Researcher: The target is the mitochondrial protein fmp52-2: MTAAAVFGCTGAVGSQILATLLASDAFSSVATVSRKLPTAESPKLQAIEEGDTSKWGTTIASLSPKPSVVFNAVGTTRAAAGGIQNQWKIDHDLCIEIAKAAKEAGVKTYVFISSGGTRGFLSRHVPYSKMKIGVEDAIKELGFEHAIILRPGMIIGREKSKAPLFEAIVGHLNKLGQGVQDRIGQDQLIIGRAAVAAARLAEDGKAPSKFWAVEMSDIVRLGRDEWKE

The starting nanobody is: DVQLVESGGGSVQAGGSLRLSCAASGRTSLIGHMAWFRQAPGKEREFVVAINLFFGDASYADSVKGRFTISVDNAKDTVYLQMNSLKPEDTAVYYCAAELPGSTDEDKADYWGLGTQVTVSS

In silico complex, binder last:
């Protein structure tokens, strides 16, 4: 029986991670730390409301039971953050602080929701990619027993996050076949399930490496094709 | 089946300005990122600026920061490069490049234009 903590539990992927953990018999305790409490209710959920994000990481050491796995799905948009500098503080700086705190608290398995499409010839140059790559590099340096990095594409089914061209891109994806869609983006439920499945595989000694980048095809495999209740 | 056509190149005195355009045609709705590169005579092609068309964030090479600005006109499927305070060292052929959202090719972009010449005289 595993104790887990989730950061970013009110977001698109994070809420699916939380729902998946609460429905699973493999997890006896789930803690969340967030600015707003999640709407989920469960006897195994300890939801912590904390408006000051600088305190989020230090909360890990005070959790009882102490989590053996941390899921981090923290992220914002440039619009919601009020500019790239503010987005960087959350999507990069805060995520690294949480990872450092988890390592210091003795967390064995660390799962980060990163992004695919960041390491291409053009894409690696943009600030969004640098943010995600920087967090991934920091997690790798920390040396968790199991570090799991999910690199999903576009999050399909997300209605609340609007960015330039997003609706046009989604419209064209909907016209493509399922196989092509799986190469470009994934449903938030599938991503959340893949995160939990990958954590369970790593704890069973079945991860391919200590630092495991879970790419889009493996996300679809773990979260849909091989997913079992 | 994306085509990129650059325009707006030409000759200008040092300190002057030029605005390059990169018009995309074909299946442009699948483009995730666009960039400008440049190649001076006898030198390797070098990065100038890239932009994420989905989020609008951009990153510039140090040599052009504060002088060059990229912008996007989604209605015309066109990306612009505003080049101010031009220097003789900016003399090059400028190439527009585009990348699909799922590209993992680390060695080249998915699409390239044929380039437009910029000449800055002292």
């Amino acid at each position: 029986m595993t104790a887990a903590a989730v950061f970013g539990c009110t977001g698109a992927v994070g809420s699916q991670i939380l729902a998946t953990l609460l429905a699973s018999d493999a997890f006896s305790s789930v803690a969340t730390v967030s600015r707003k409490l999640p709407t989920a209710e469960s006897p195994k959920l300890q939801a912590i409301e904390e408006g000051d994000t600088s305190k989020w990481g230090t909360t890990i050491a005070s959790l009882s039971p102490k989590p053996s796995v941390v899921f981090n799905a923290v992220g914002t948009t440039r619009a919601a953050a009020g500019g790239i500098q503010n987005q960087w503080k959350i999507d990069h700086d805060l995520c690294i602080e949480i990872a450092k705190a988890a390592k210091e608290a003795g967390v064995k398995t660390y799962v980060f929701i990163s992004s695919g499409g960041t390491r291409g010839f053009l894409s690696r140059h943009v600030p969004y990619s640098k943010m995600k790559i920087g967090v991934e590099d920091a997690i790798k340096e920390l040396g968790f027993e199991h570090a799991i990095i999910l690199r999903p594409g576009m999050i399909i089914g997300r209605e609340k996050s609007k960015a330039p061209l997003f609706e046009a891109i989604v419209g064209h994806l909907n016209k493509l076949g399922q196989g092509v869609q799986d190469r470009i983006g994934q449903d938030q439920l599938i991503i959340g399930r893949a995160a939990v499945a990958a954590a369970r595989l790593a704890e069973d000694g079945k991860a391919p490496s200590k630092f495991w980048a879970v790419e889009m095809s493996d996300i679809v495999r773990l979260g849909r094709d091989e997913w079992k209740e | 089946d994306v085509q990129l056509v650059e325009s707006g190149g030409g000759s200008v005195q040092a300190g002057g300005s030029l605005r390059l355009s990169c018009a995309a045609s074909g299946r442009t709705s699948l483009i995730g990122h666009m960039a400008w590169f440049r190649q001076a005579p006898g030198k390797e092609r070098e990065f100038v600026v890239a932009i994420n068309l989905f989020f609008g964030d951009a990153s510039y090479a140090d040599s052009v920061k504060g002088r060059f600005t990229i912008s996007v006109d989604n209605a015309k499927d066109t990306v612009y490069l505003q080049m101010n305070s031009l220097k003789p060292e900016d003399t090059a052929v400028y190439y527009c490049a585009a990348e699909l959202p799922g590209s993992t090719d680390e060695d080249k972009a998915d699409y390239w234009g044929l380039g437009t010449q910029v000449t800055v005289s002292s």

How does it sit?

Modeller: Every structure and outcome here is computed, with nothing measured experimentally. Numbering is sequential along each chain, without an antibody scheme. Binder A35, F37, A97, A109 and W112 surround target F121 and L122, while CDR2 reaches target R78, Y128 and I169.

Researcher: Binder E99 hydrogen-bonds to the target backbone from F121 to S123; S103 and K108 graze target G120 and F121. Any binding benefit from E99L+S103G+K108F?

Modeller: None. It's a large predicted liability, with no reliable pose. Leucine's side chain cannot form those hydrogen bonds, so E99L is the likeliest cause, though it isn't isolated.

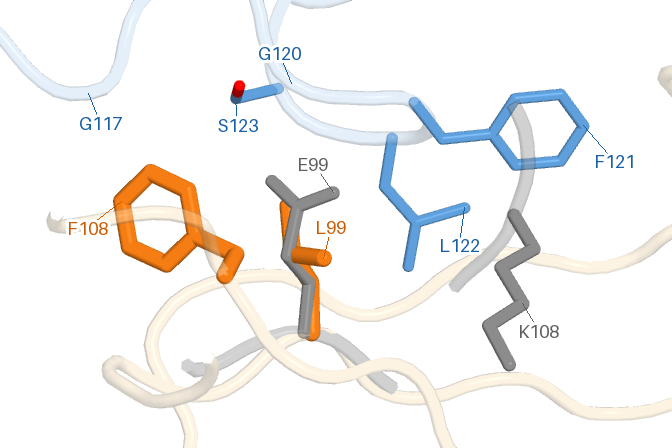
E99L+K108F overlaid on the parent's pose near target G120 to S123, with old side chains gray, new ones orange and target residues blue. Only one of the repeated predictions is pictured each time, with dashes for its possible hydrogen bonds; the description keeps to bonds found in a majority of the models.

Researcher: Binder L53 grazes target L165, F54 rests against target F166 and I169, and D105 bonds backbone to backbone with target F121. Is L53Q+F54L+D105N tolerated without loss of affinity?

Modeller: Yes, with predicted affinity about unchanged, so the parent stays. Binder Q53 has no steady partner and L54 only brushes target I169, suggesting some latitude here. Binder N105 keeps the backbone bond, which needs no particular side chain.

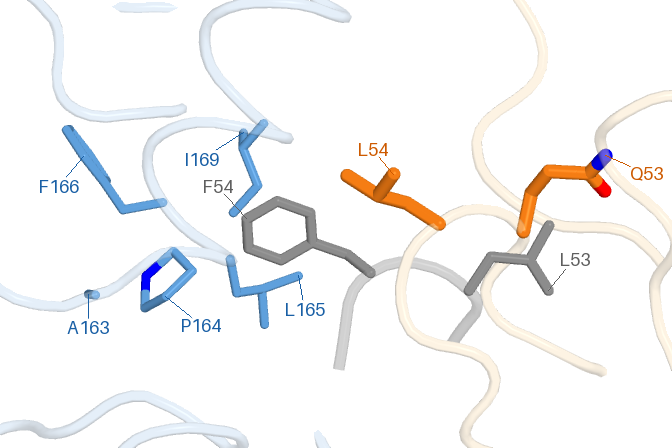
L53Q+F54L beside target P164, L165, F166 and I169.

Researcher: Binder D57 forms a salt bridge with target R78 and bonds to target Y128's backbone; D107 skims target F121. Does D57Q+D107Y attach better?

Modeller: No, it is predicted to attach less well. Binder Q57 loses both interactions, while Y107 stays peripheral. A short, acidic side chain probably suits position 57 better.

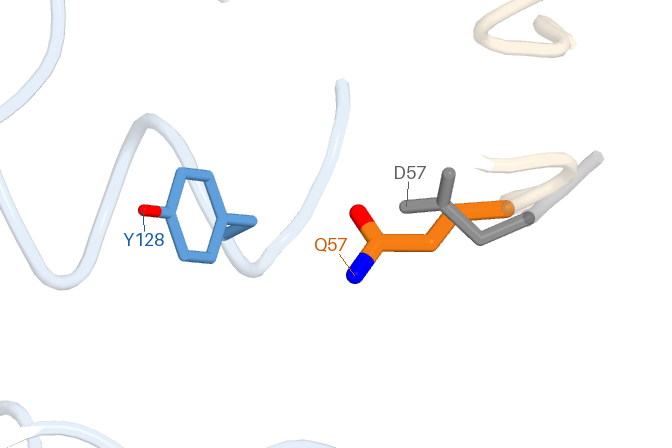
D57Q beside target Y128, with the parent overlaid on the candidate's pose.

Researcher: Binder A50 lightly touches target L122, H125 and V126, and F54 meets target F166 and I169. Any benefit from A50Y+F54S?

Modeller: None; the prediction worsens. Binder Y50 presses against target L122 and H125, but binder F47 and N52 lose their packing, and S54 only grazes target F166. Tyrosine may crowd its neighbours, while serine gives up hydrophobic surface.

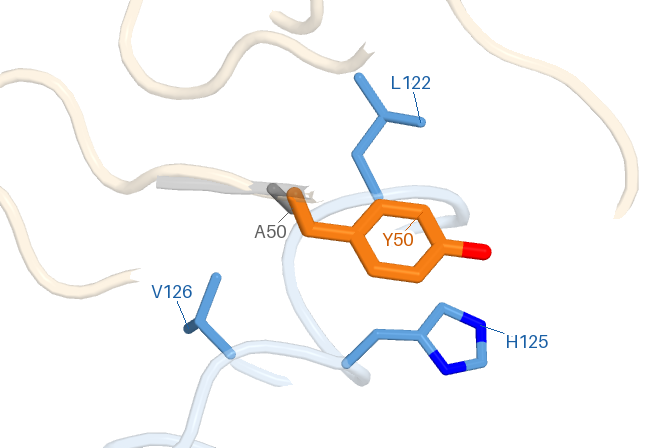
A50Y beside target L122, H125 and V126.

Researcher: Binder S29 skims target I169 and H172, L30 has no steady partner, and A109 touches target L122. Is S29T+L30N+A109W tolerated?

Modeller: No, predicted affinity falls sharply, and no dependable pose emerges. Tryptophan may be too large for the space beside target L122, though the other mutations could contribute.

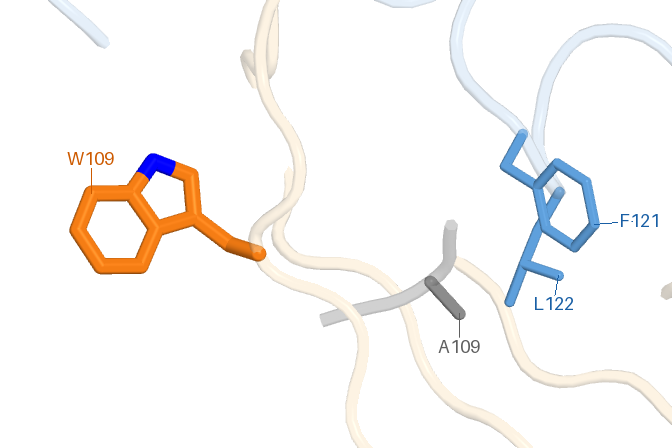
A109W overlaid on the parent's pose near target F121 and L122.

Researcher: Binder A35 sits against target L122, which binder A50 also brushes. Does A35V+A50T attach better?

Modeller: No, far less well in the prediction, with its placement uncertain. Both replacements branch close to the backbone, and together they plausibly overfill the pocket for target L122.

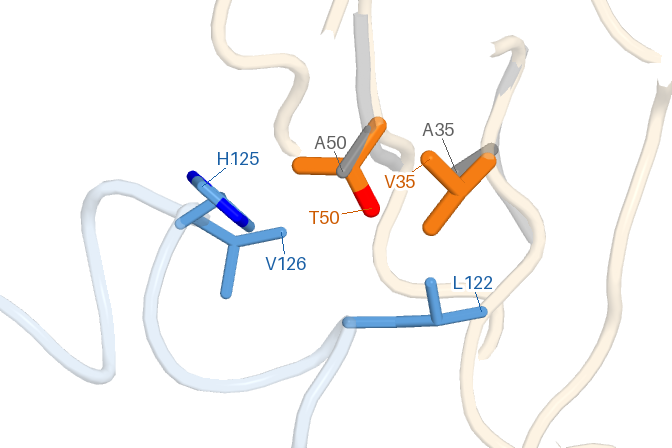
A35V+A50T overlaid on the parent's pose near target L122, H125 and V126.

Researcher: Binder F55 leans on target Y128, and G102 just reaches target R183. Any benefit from F55L+G102I?

Modeller: Yes, a predicted benefit, and this candidate becomes the parent. Binder L55 retains target Y128, and I102 meets target M216. Target R78 trades its salt bridge with binder D57 for a hydrogen bond to binder G56's backbone. Added hydrophobic contact may help, but neither mutation can take sole credit.

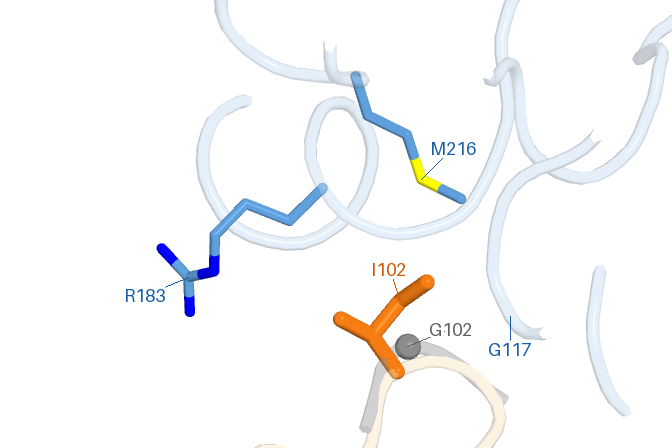
G102I beside target G117, R183 and M216.

Researcher: Binder L55 now rests on target Y128, while D107 still skims target F121. Is L55V+D107P tolerated?

Modeller: No, much predicted affinity is lost. Binder V55 keeps its partner, but the pose shifts: binder G56, E106 and A109 lose interactions with target R78, R124 and L122, respectively. Binder P107 makes no steady contact and may distort CDR3 by restricting its backbone.

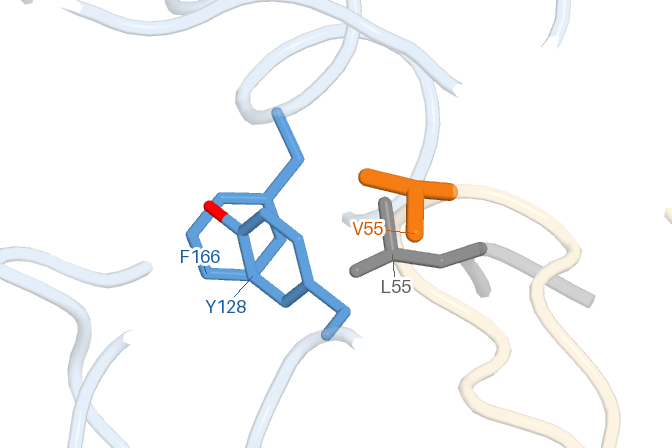
L55V beside target Y128 and F166.

Researcher: In this parent, binder L53 contacts target L165, and D57 holds target P127 and the Y128 backbone. Does L53V+D57N attach better?

Modeller: No, modelled attachment is far weaker, without a trustworthy pose. The parent already lacks the salt bridge, so that cannot explain it. Aspartate may be the better hydrogen-bond acceptor, or shortening binder L53 may hurt.

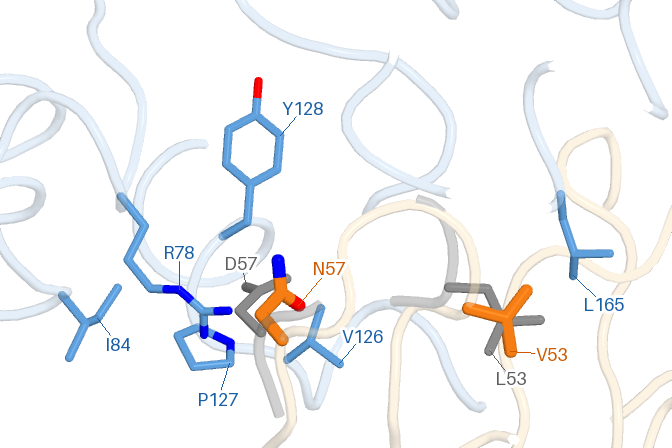
L53V+D57N beside target R78, P127, Y128 and L165.

Researcher: Binder S29 now touches target A168, P101 grazes target G117, and A109 meets target L122. Any benefit from S29F+P101I+A109P?

Modeller: Yes, predicted binding improves, making this the parent. Binder F29 lies against target H172, I101 against target I169 and I184, and P109 against target F121 and L122. Binder F54 and E106 also gain contact with target I169 and R119. Broader nonpolar coverage probably helps, though the contributions cannot be separated.

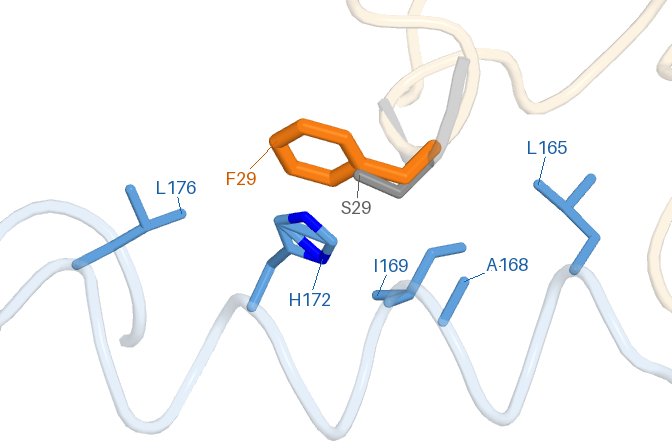
S29F beside target A168, I169 and H172.

Researcher: Binder F29 covers target H172, A98 brushes target L122, and P109 cups target F121 and L122. Is F29W+A98K+P109G tolerated?

Modeller: No, computed affinity drops steeply, and the pose is unresolved. Lysine may bring charge and bulk into a tight, nonpolar region, while glycine removes proline's packing surface. Tryptophan's role is unclear.

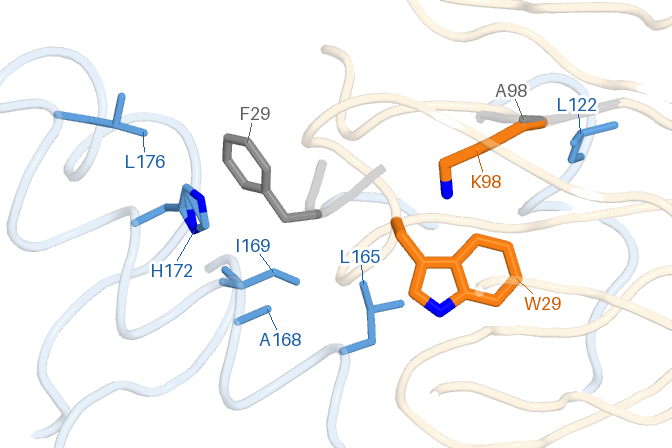
F29W+A98K overlaid on the parent's pose near target L122, I169 and H172.

Researcher: Binder A97 touches target L122, and D107 remains at the edge of target F121. Does A97L+D107W attach better?

Modeller: No, it is expected to attach less well. Binder L97 reaches both target residues, W107 stays peripheral, and E106 loses target R119. The contacts don't clearly explain the decline; crowding is one possibility.

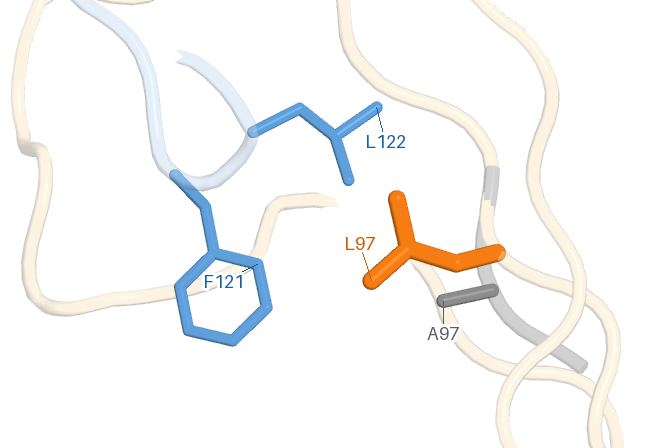
A97L beside target F121 and L122.

Researcher: Binder F29 rests on target H172, H33 meets target S123 and V126, and D105 now only skims target G120 and F121. Any benefit from F29N+H33F+D105E?

Modeller: None. It's a predicted liability, although binder F33 adds target L122 and E105 regains the backbone bond to target F121. Binder N29 hardly reaches target H172, and that lost packing may outweigh the gains.

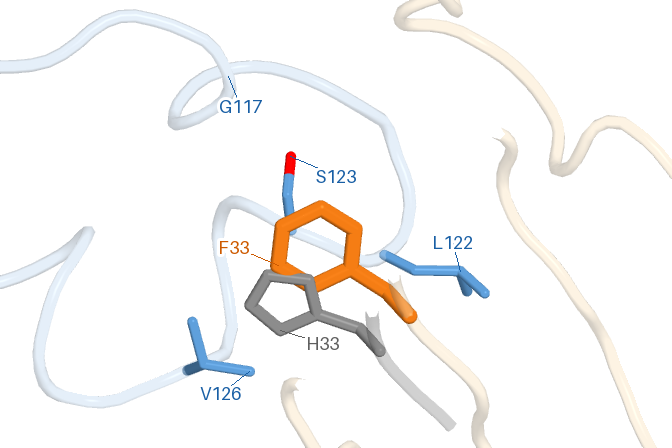
H33F beside target L122, S123 and V126.

Researcher: Binder F29 contacts target H172, G56 bonds to target R78, and E99 grips the target's F121 to S123 backbone. Is F29L+G56F+E99N tolerated?

Modeller: No, predicted affinity is lost. Binder L29 and F56 preserve their positions' contacts, but N99 touches target L122 without the hydrogen bonds. Shorter, neutral asparagine probably cannot replace glutamate here.

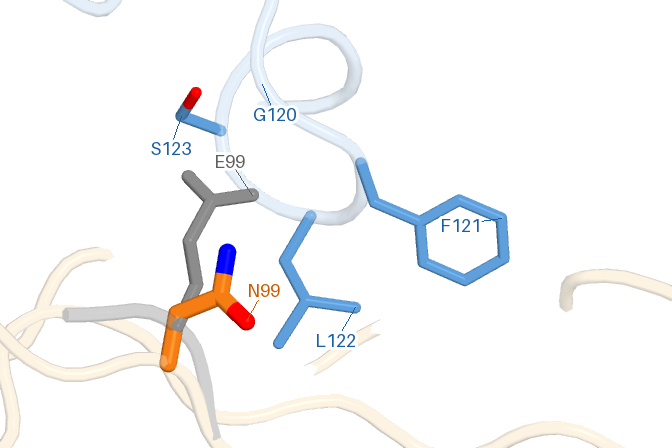
E99N beside target G120, F121, L122 and S123.

Researcher: Which design comes out best?

Modeller: The one carrying S29F+F55L+P101I+G102I+A109P, predicted to bind far better than the start, with a confidently modelled interface: DVQLVESGGGSVQAGGSLRLSCAASGRTFLIGHMAWFRQAPGKEREFVVAINLFLGDASYADSVKGRFTISVDNAKDTVYLQMNSLKPEDTAVYYCAAELIISTDEDKPDYWGLGTQVTVSS

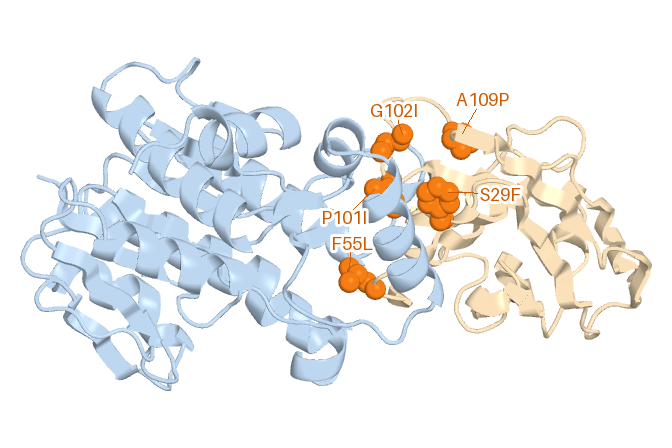
The final complex, with the target pale blue, the binder pale orange and side chains that differ from the start as orange spheres.

Researcher: What does this target want from a binder?

Modeller: The predictions favor a snug pocket around target F121 and L122, built from binder aromatics at 37 and 112, alanines at 35, 50 and 97, and proline at 109. They favor binder E99 and D57 for hydrogen bonds to the target backbone. Around that core, they favor hydrophobic binder side chains: F29 on target H172, L55 on target Y128, and I101 and I102 on the target's I169 and I184 patch.

They argue against enlarging the pocket's alanines, replacing those two acids, or placing lysine at binder 98, proline at 107, or glycine or tryptophan at 109. Because every candidate combines mutations, these single-position preferences remain inferences.